Editing a nanobody against a Halobacteriales polyketide cyclase

The target is a Halobacteriales protein annotated as polyketide cyclase / dehydrase and lipid transport, or possibly one domain of it.

Target sequence: MRTVEVSRFVAAPPAAVGNAVTAESLVAFEGTFSVRDVEEREGEWLVAASARGLDASFRVTETDAGWRVEQAGGAGPFETLTTEVSWRAENEGARVTATSTVSLGLPIAAVTDRIAAWKRRGELERFLDALADAV

Starting nanobody, numbered sequentially along the chain: QVQLQESGGGLVQAGGSLRLSCAASGSTYNIDWMGWYRQAPGKEREFVAAIMRRGSTLYADSVKGRFTISRDNAKNTVYLQMNSLKPEDTAVYYCAVTGFWSFRPDYWGQGTQVTVSS

Predicted complex (target, then binder):
């Protein structure tokens, strides 16, 4: 299991960040998946997405500090993928933080641990860049 | 379903430079990152460097500052510029690629020998 965290200052008020962070954007802004459908169900959102012949689904829920995204059952090569996005006021804008935990459920050689963290950090940086551009 | 062809290996004196190339062909649109591993006689295969489609890079500590990885996405080709070579860099260098969301290589090249003489 590997956890990575990235953060970025966004020159927009926290309310604008909150409006731009949606069930769709939480999945789409990473740049890996295209969102095909978003369904709200019992206080959570189910996001159906696809990438290069891989279908995936994600369960999105609100948290006290922002949002949580989990890979839903039956999709993708991971045993678990959990991401939390939160933000707080900072100066005249907001500090947005994304934290992700990945588990493959397989024995991982030491080299794959560094590669997994490096790859996930890149995906979270793409998300934060896209968020900053959307506000 | 991806084929990898390495080139650019050879014999070089310590302090010298070599540039490795690896061209991927076949079903290449699913390639996420490309990279290099190496294996010296009697040792385990070790990671050298990798680069994502967007250009983010990762280096092993032993080569950081001396080696530079780059890629040409239009040609599906990854390059490894190896400067300030040391005898310890002597190994067979393997090109490796991964698919989407893979954390270890799905495909390997046949390897190219790099020999650094003192």
């Amino acid at each position: 299991m590997r956890t990575v965290e990235v953060s970025r200052f966004v020159a927009a008020p926290p309310a604008a960040v909150g409006n731009a962070v949606t069930a769709e954007s939480l999945v789409a802004f990473e740049g890996t998946f295209s969102v095909r459908d978003v369904e709200e169900r019992e206080g959570e959102w189910l996001v159906a997405a696809s990438a290069r012949g891989l279908d995936a689904s994600f369960r999105v829920t609100e948290t006290d500090a922002g949002w949580r995204v989990e890979q839903a059952g039956g999709a993708g090569p991971f045993e678990t993928l959990t991401t939390e996005v939160s933000w707080r006021a900072e100066n005249e804008g907001a500090r947005v933080t994304a934290t992700s935990t990945v588990s493959l459920g397989l024995p991982i050689a030491a080299v794959t641990d560094r590669i997994a963290a490096w790859k996930r950090r890149g995906e979270l940086e793409r998300f934060l860049d896209a968020l900053a551009d959307a506000v | 379903q991806v084929q990898l062809q390495e080139s650019g290996g050879g014999l070089v004196q310590a302090g010298g430079s070599l540039r490795l190339s690896c061209a991927a062909s076949g079903s290449t649109y699913n390639i996420d990152w490309m990279g290099w591993y190496r294996q010296a006689p009697g040792k385990e295969r070790e990671f050298v460097a990798a680069i994502m489609r967007r250009g983010s890079t990762l280096y092993a500590d032993s080569v950081k500052g001396r080696f530079t990885i780059s890629r040409d996405n239009a040609k599906n080709t990854v390059y490894l510029q190896m400067n300030s070579l040391k005898p310890e860099d002597t190994a067979v260098y393997y090109c490796a690629v991964t698919g989407f969301w893979s954390f270890r290589p799905d495909y390997w090249g046949q390897g190219t020998q790099v020999t650094v003489s003192s």

Every structure and outcome described here comes from a model's prediction, and none from an experiment.

1. Is changing Ala50 to Tyr, in the binder's CDR2, likely to make it stickier toward the target? No, it is likely to be far less sticky than the starting design, our first baseline. Ala50 rests against Trp118, on a helix of the target, and with tyrosine there the model cannot settle on a reliable complex. Alanine offers only a methyl group, so a reasonable inference is that the space beside Trp118 is too tight for a ring. Ala50 stays.

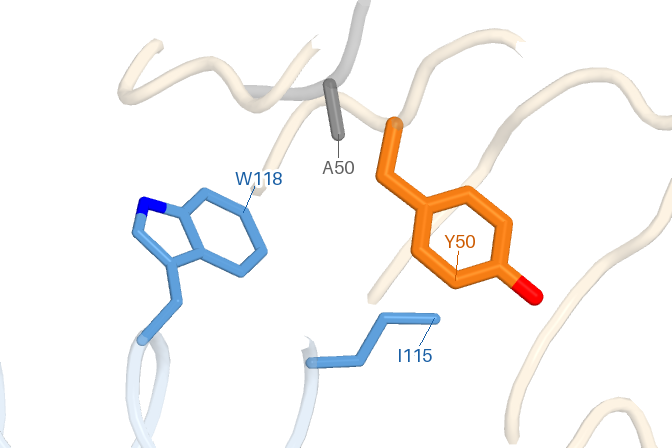
The binder's Ala50 to Tyr edit near target Ile115 and Trp118, with the old side chain in gray, the new one in orange and target residues in blue. Throughout, dashed lines are the polar contacts of just the one model drawn; the description keeps to bonds found in a majority of the models.

2. Does changing both Trp33 to His in CDR1 and Phe103 to His in CDR3 weaken binding? No, the pair is predicted to strengthen it. Trp33 lies against the target's Ile115 and Trp118, whereas His33 keeps only Trp118. Phe103 meets target Phe78, Leu104, Ala116 and Lys119, and His103 keeps just the first two. Nearby, the binder's Asp32 trades its salt bridge with target Lys119 for simple packing. Smaller, more polar rings may sit more comfortably around that lysine, but the shrinking contacts do not explain the gain, and this variant cannot tell us which edit earns it. Both histidines enter the baseline.

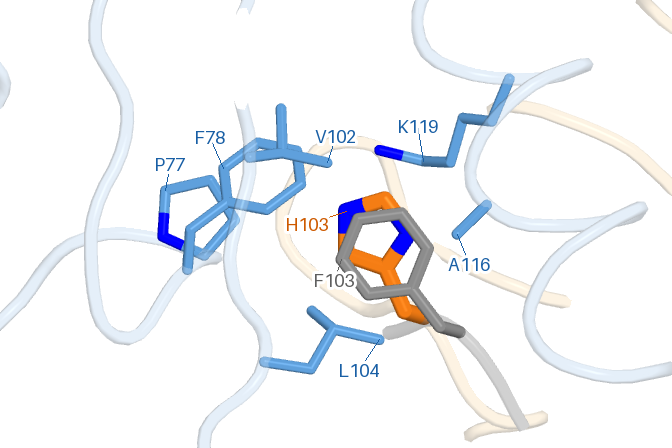
The binder's Phe103 to His edit, with target Pro77, Phe78, Val102, Leu104, Ala116 and Lys119.

3. Would Ser102 to Lys, in CDR3, be a step backward for this binder? Yes, predicted binding worsens. Ser102 only grazes the target's Lys119, while Lys102 forms a backbone hydrogen bond with it. The binder's Asp32 also switches partners, regaining its salt bridge with Lys119 and giving up one that it makes with target Arg126 in the baseline. That exchange may be a poor one, or the added positive charge may be unwelcome so near a target lysine. An extra hydrogen bond is no guarantee of improvement, and the baseline keeps Ser102.

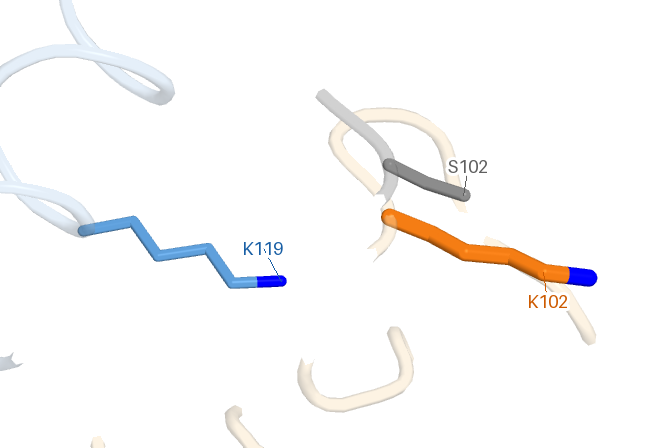
The binder's Ser102 to Lys edit beside target Lys119.

4. Does Ile51 to Phe, in CDR2, weaken or strengthen the binder's grip on the target? It is predicted to weaken it greatly. Ile51 hardly reaches the target's Trp118, yet the phenylalanine variant yields no dependable bound arrangement. Losing so faint a contact cannot account for that. In nanobodies this side chain commonly points inward and supports CDR2, so a bulkier ring might displace the neighbors that do meet Trp118. Ile51 is retained.

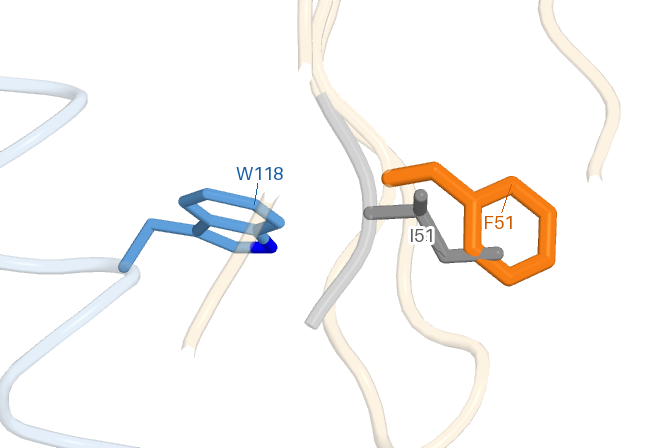
The binder's Ile51 to Phe edit near target Trp118.

5. What effect does Asn30 to Ser, in CDR1, have on affinity for the target? The model shows no discernible effect. Asn30 leans on Arg52, in a target loop, and the shorter serine only brushes it. Both side chains are small and polar, and since the contact can fade at no evident cost, it probably contributes little. The baseline stays as it is, with Asn30.

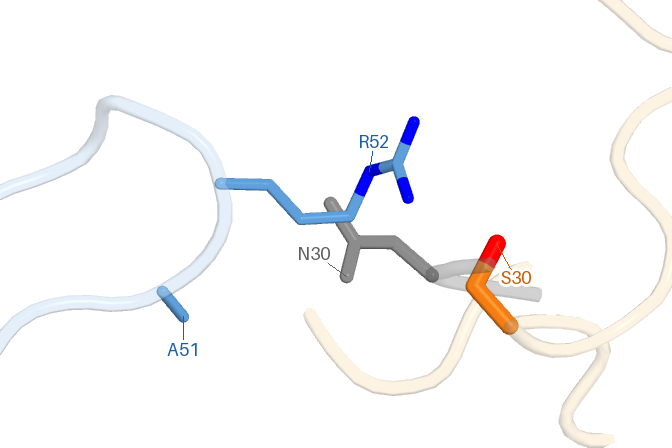
The binder's Asn30 to Ser edit, with target Ala51 and Arg52.

6. How would you sum up the consequence of Ser27 to Arg, in CDR1, for binding? Predicted binding is essentially unaltered. Neither the serine nor the arginine makes a lasting contact with the target. This is a large change in both size and charge, but the side chain presumably faces solvent, where it has no partner to attract and nothing to bump into. Ser27 remains in the baseline.

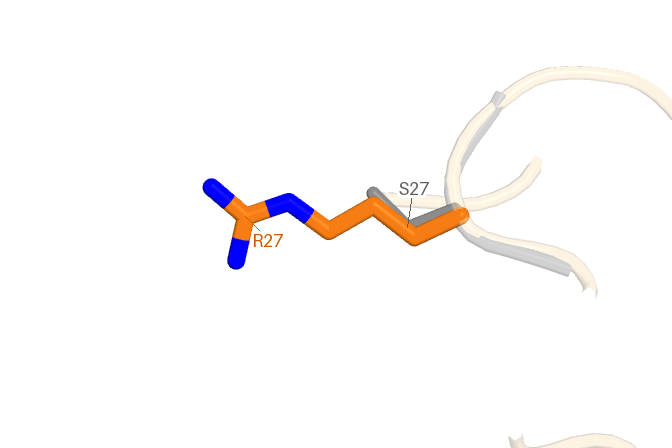
The binder's Ser27 to Arg edit, with the old binder laid onto the new pose and no target residue close enough to be drawn.

7. Is Ala50 to Ile, in CDR2, likely to make the binder stickier? No, likely much less sticky. As with tyrosine, the snug contact between Ala50 and the target's Trp118 gives way to a complex that the model cannot place with confidence. Isoleucine is nonpolar and would ordinarily suit a tryptophan neighbor, but it branches close to the backbone and needs room. With an aromatic and an aliphatic replacement both faring so badly, size is the likeliest common cause. Ala50 is kept.

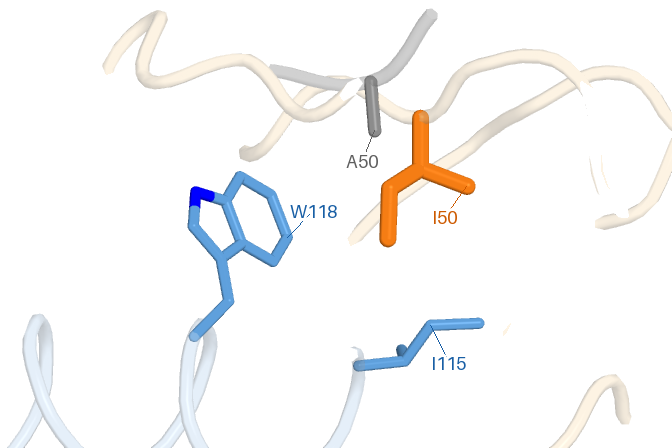
The binder's Ala50 to Ile edit, with target Ile115 and Trp118.

8. Does Phe100 to Arg, in CDR3, weaken binding? No, the model expects it to strengthen binding. In the baseline, Phe100 packs against Thr32 in a target loop and makes a backbone hydrogen bond with target Lys119. Arg100 preserves that bond and adds another, to the backbone of the target's Gly31. Its binder neighbor Trp101 also picks up a hydrogen bond to the backbone of Thr32. Exposed loop backbone offers polar groups that a phenyl ring cannot satisfy, so the long, hydrogen-donating arginine plausibly suits this spot better. Arg100 is carried forward.

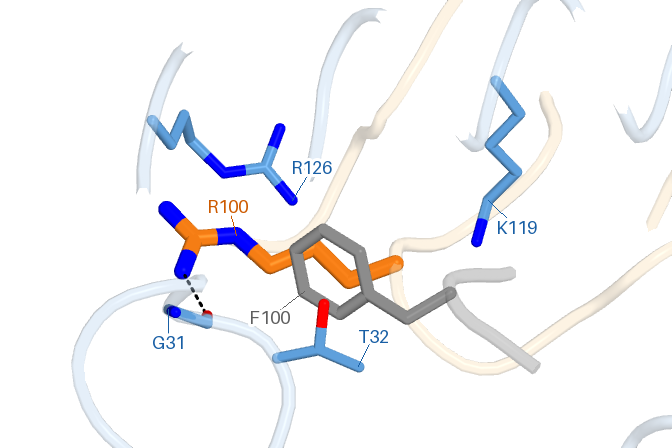
The binder's Phe100 to Arg edit among target Gly31, Thr32, Lys119 and Arg126.

9. Would His33 to Trp, restoring the original CDR1 residue, be a step backward? Yes, modelled binding worsens. His33 touches the target's Trp118, and tryptophan once again reaches Ile115 as well. The binder's Asp32 goes from packing against target Lys119 to forming a salt bridge with it, and its Gly99 gains a backbone hydrogen bond to the same lysine. These look like gains, so the contacts leave the result unexplained. Still, this variant isolates one edit of the earlier pair and shows that histidine is preferred at position 33 in the present baseline, where it stays.

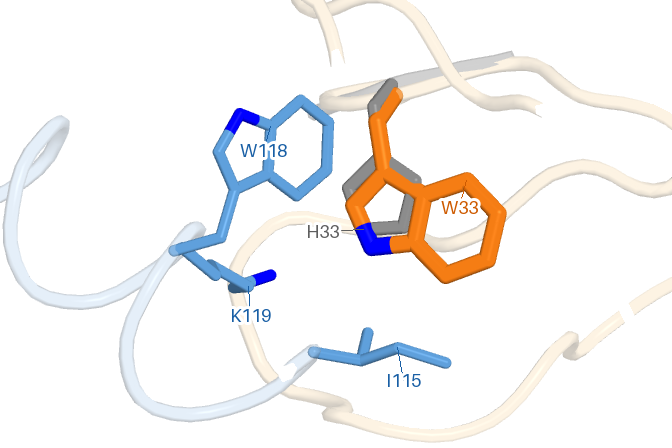
The binder's His33 to Trp edit, with target Ile115, Trp118 and Lys119.

10. Does combining Arg54 to Tyr in CDR2 with His103 to Phe in CDR3 weaken or strengthen the grip? The prediction is a much weaker grip. The binder's Arg54 forms a salt bridge with Asp129 on the target helix, whereas the uncharged tyrosine lies against target Arg126 instead. His103 packs with target Pro77, Phe78 and Leu104 and hydrogen bonds to the backbone of Pro77. Phenylalanine cannot make that bond, though it extends the packing to Ala116 and Lys119, and the binder's Gly99 and Ser102 gain backbone hydrogen bonds to Lys119. Two specific polar interactions vanish together and may outweigh these additions, but we cannot divide the blame between the edits. Neither is adopted.

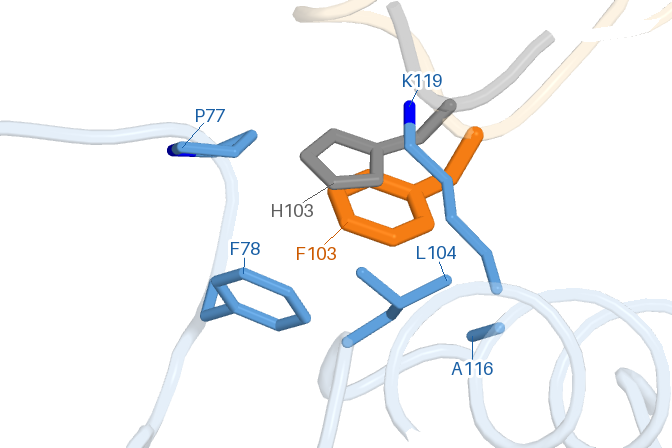
The binder's His103 to Phe edit, with target Pro77, Phe78, Leu104, Ala116 and Lys119.

11. What does Met52 to Asn, in CDR2, do to affinity? Predicted affinity increases. Met52 stretches across the target's Trp118, Lys119 and Gly122, while the shorter asparagine touches only Trp118. Around it, the binder's His33 now packs against Lys119, and its Arg54 gains both packing and a salt bridge with target Glu125. The binder's Trp101 loses its hydrogen bond to target Thr32 and its contact with target Ala51. Perhaps trimming the methionine lets the neighboring residues settle against the helix, and that is worth more than what Trp101 gives up. Asn52 joins the baseline.

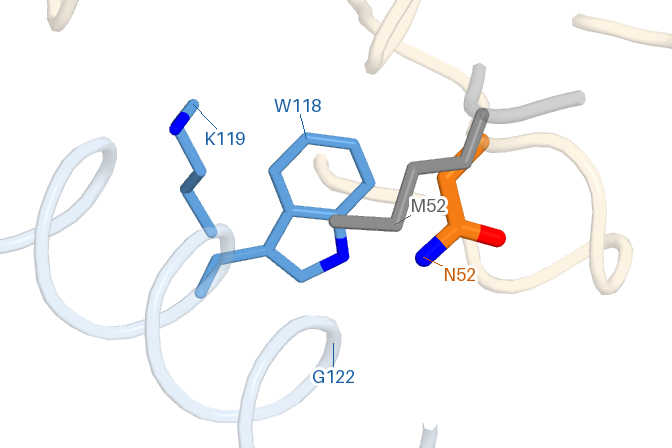
The binder's Met52 to Asn edit, with target Trp118, Lys119 and Gly122.

12. What is the upshot of Gly99 to Leu, in CDR3, for binding? Binding is predicted to be enhanced. Glycine and leucine alike make only glancing contact with the target's Lys119, so direct packing does not explain it. The differences lie elsewhere: the binder's Trp101 recovers its contact with target Ala51, and its Lys64 no longer sits near the like-charged target Arg114. Glycine leaves a backbone very flexible, and replacing it may steady CDR3 in a useful shape. This variant becomes the baseline.

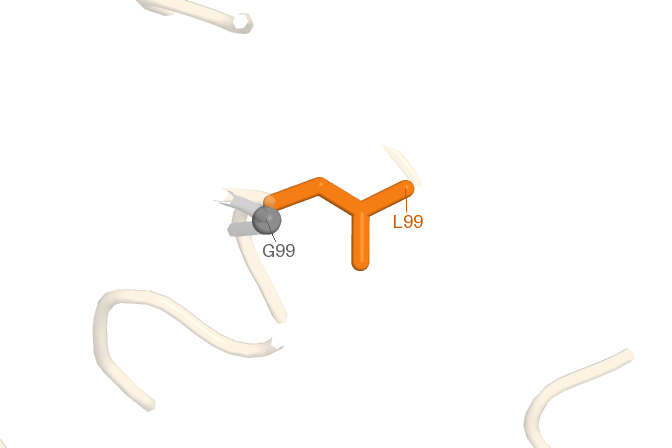
The binder's Gly99 to Leu edit, with no target residue near enough to be drawn.

13. Is Leu58 to Tyr, in CDR2, likely to make the binder stickier? No, likely less sticky. Both side chains nestle against Arg114, Ile115 and Trp118 on the target helix, so the cost shows up among the neighbors. The binder's framework Phe47 loses its contact with target Val111, and its Tyr59 loses a backbone hydrogen bond with Arg114. The longer, rigid ring may hold this part of the binder a little away from the helix, where leucine allows a close fit. Leu58 stays.

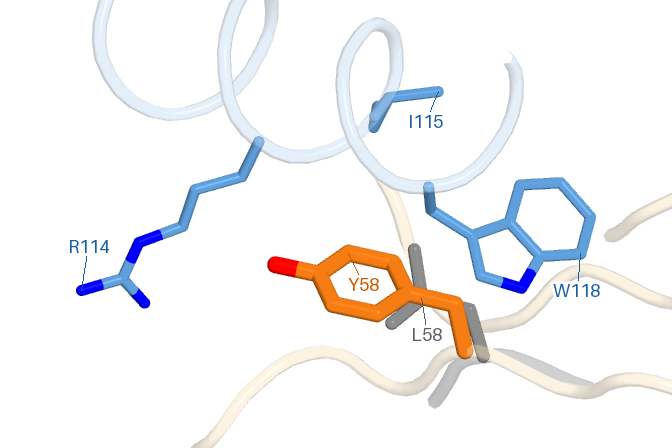
The binder's Leu58 to Tyr edit against target Arg114, Ile115 and Trp118.

14. Does Asp32 to Glu, in CDR1, weaken binding? Yes, according to the model it does. Asp32 packs against the target's Lys119 and forms a salt bridge with its Arg126, while lying near the like-charged Glu123. Glutamate keeps both favorable interactions and even escapes that acidic neighbor, so the contacts offer no explanation. One possibility is that a longer, more flexible side chain pays more to hold the same salt bridge. The baseline retains Asp32.

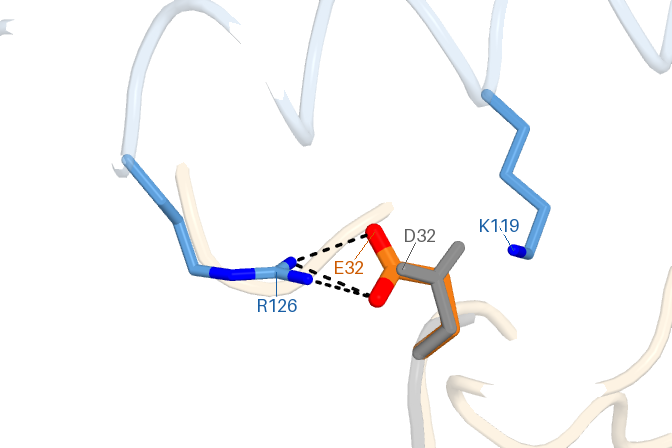
The binder's Asp32 to Glu edit, with target Lys119 and Arg126.

15. Would Leu99 to Tyr, in CDR3, be a step backward? No, in the prediction it is more like standing still. Tyrosine, like leucine, only skims the target's Lys119. That two such different side chains fare alike fits the idea that the earlier benefit comes from replacing glycine, rather than from a particular fit to the target. Leu99 remains.

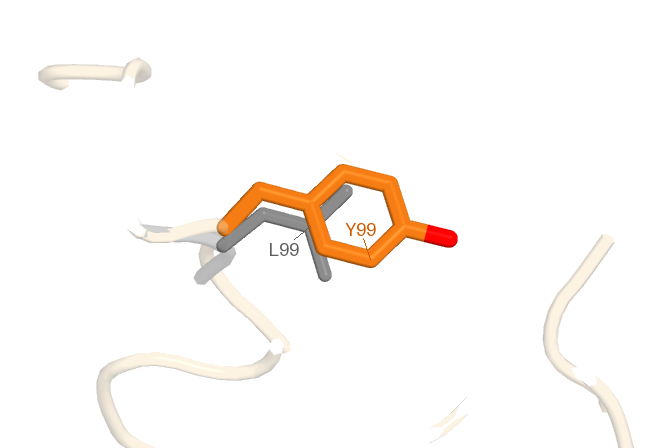
The binder's Leu99 to Tyr edit, with no target residue within drawing range.

16. Does Arg54 to Ile, in CDR2, weaken or strengthen the grip? It is expected to weaken it. Arg54 lies along the target's Glu125 and forms salt bridges with both Glu125 and Asp129. Isoleucine, short and uncharged, keeps no stable contact with the target, and the binder's Trp101 also loses its packing with target Leu54. Here position 54 changes alone, which supports the inference that this acidic patch wants a long, positive side chain. Arg54 is kept.

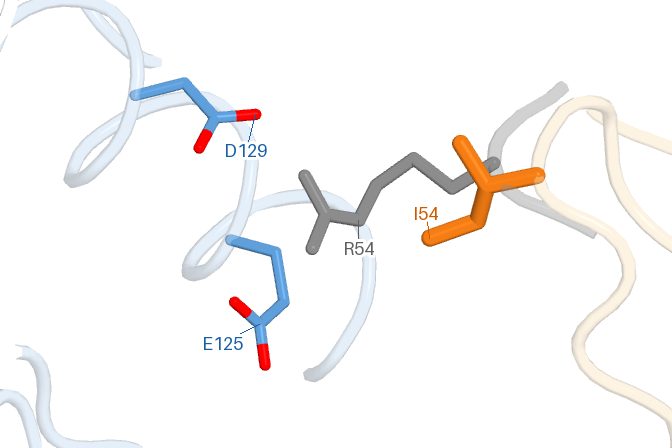
The binder's Arg54 to Ile edit, with target Glu125 and Asp129.

The best design overall is the twelfth variant, which carries Trp33 to His, Met52 to Asn, Gly99 to Leu, Phe100 to Arg and Phe103 to His. It is predicted to bind far better than the starting nanobody, and the model is confident of its interface.

Final sequence: QVQLQESGGGLVQAGGSLRLSCAASGSTYNIDHMGWYRQAPGKEREFVAAINRRGSTLYADSVKGRFTISRDNAKNTVYLQMNSLKPEDTAVYYCAVTLRWSHRPDYWGQGTQVTVSS

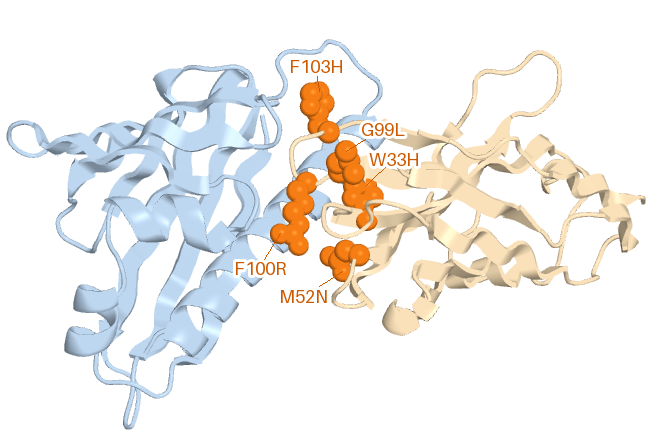
The whole final complex, with the target in pale blue, the binder in pale orange and the side chains that differ from the start as orange spheres.

What does this target want from a binder? Above all, the predictions favor a close fit around its helical Trp118, made with modest side chains: the binder's His33, Ala50, Asn52 and Leu58. The binder's Ser56 and Thr57 add hydrogen bonds to that tryptophan, its Phe47 covers target Val111 and Ile115, and its Tyr59 and Asp61 hold target Arg114 through a backbone hydrogen bond and a salt bridge.

Farther along the helix, the predictions favor matched charges of suitable length, with the binder's Asp32 facing target Arg126 and its Arg54 facing target Glu125 and Asp129. In CDR3 they favor leucine or tyrosine over glycine at 99, and an arginine at 100 that can bond to the backbone of target Gly31. The binder's Trp101 covers target Ala51, Arg52 and Leu54, while its His103 rests on target Pro77 and Leu104, although that histidine is never tested alone.

The chief thing to avoid is extra bulk near Trp118, most of all at binder positions 50 and 51, and also at 33 and 58. The predictions likewise disfavor lysine at 102, glutamate at 32 and the loss of Arg54's charge, and they are indifferent to the edits tried at 27 and 30.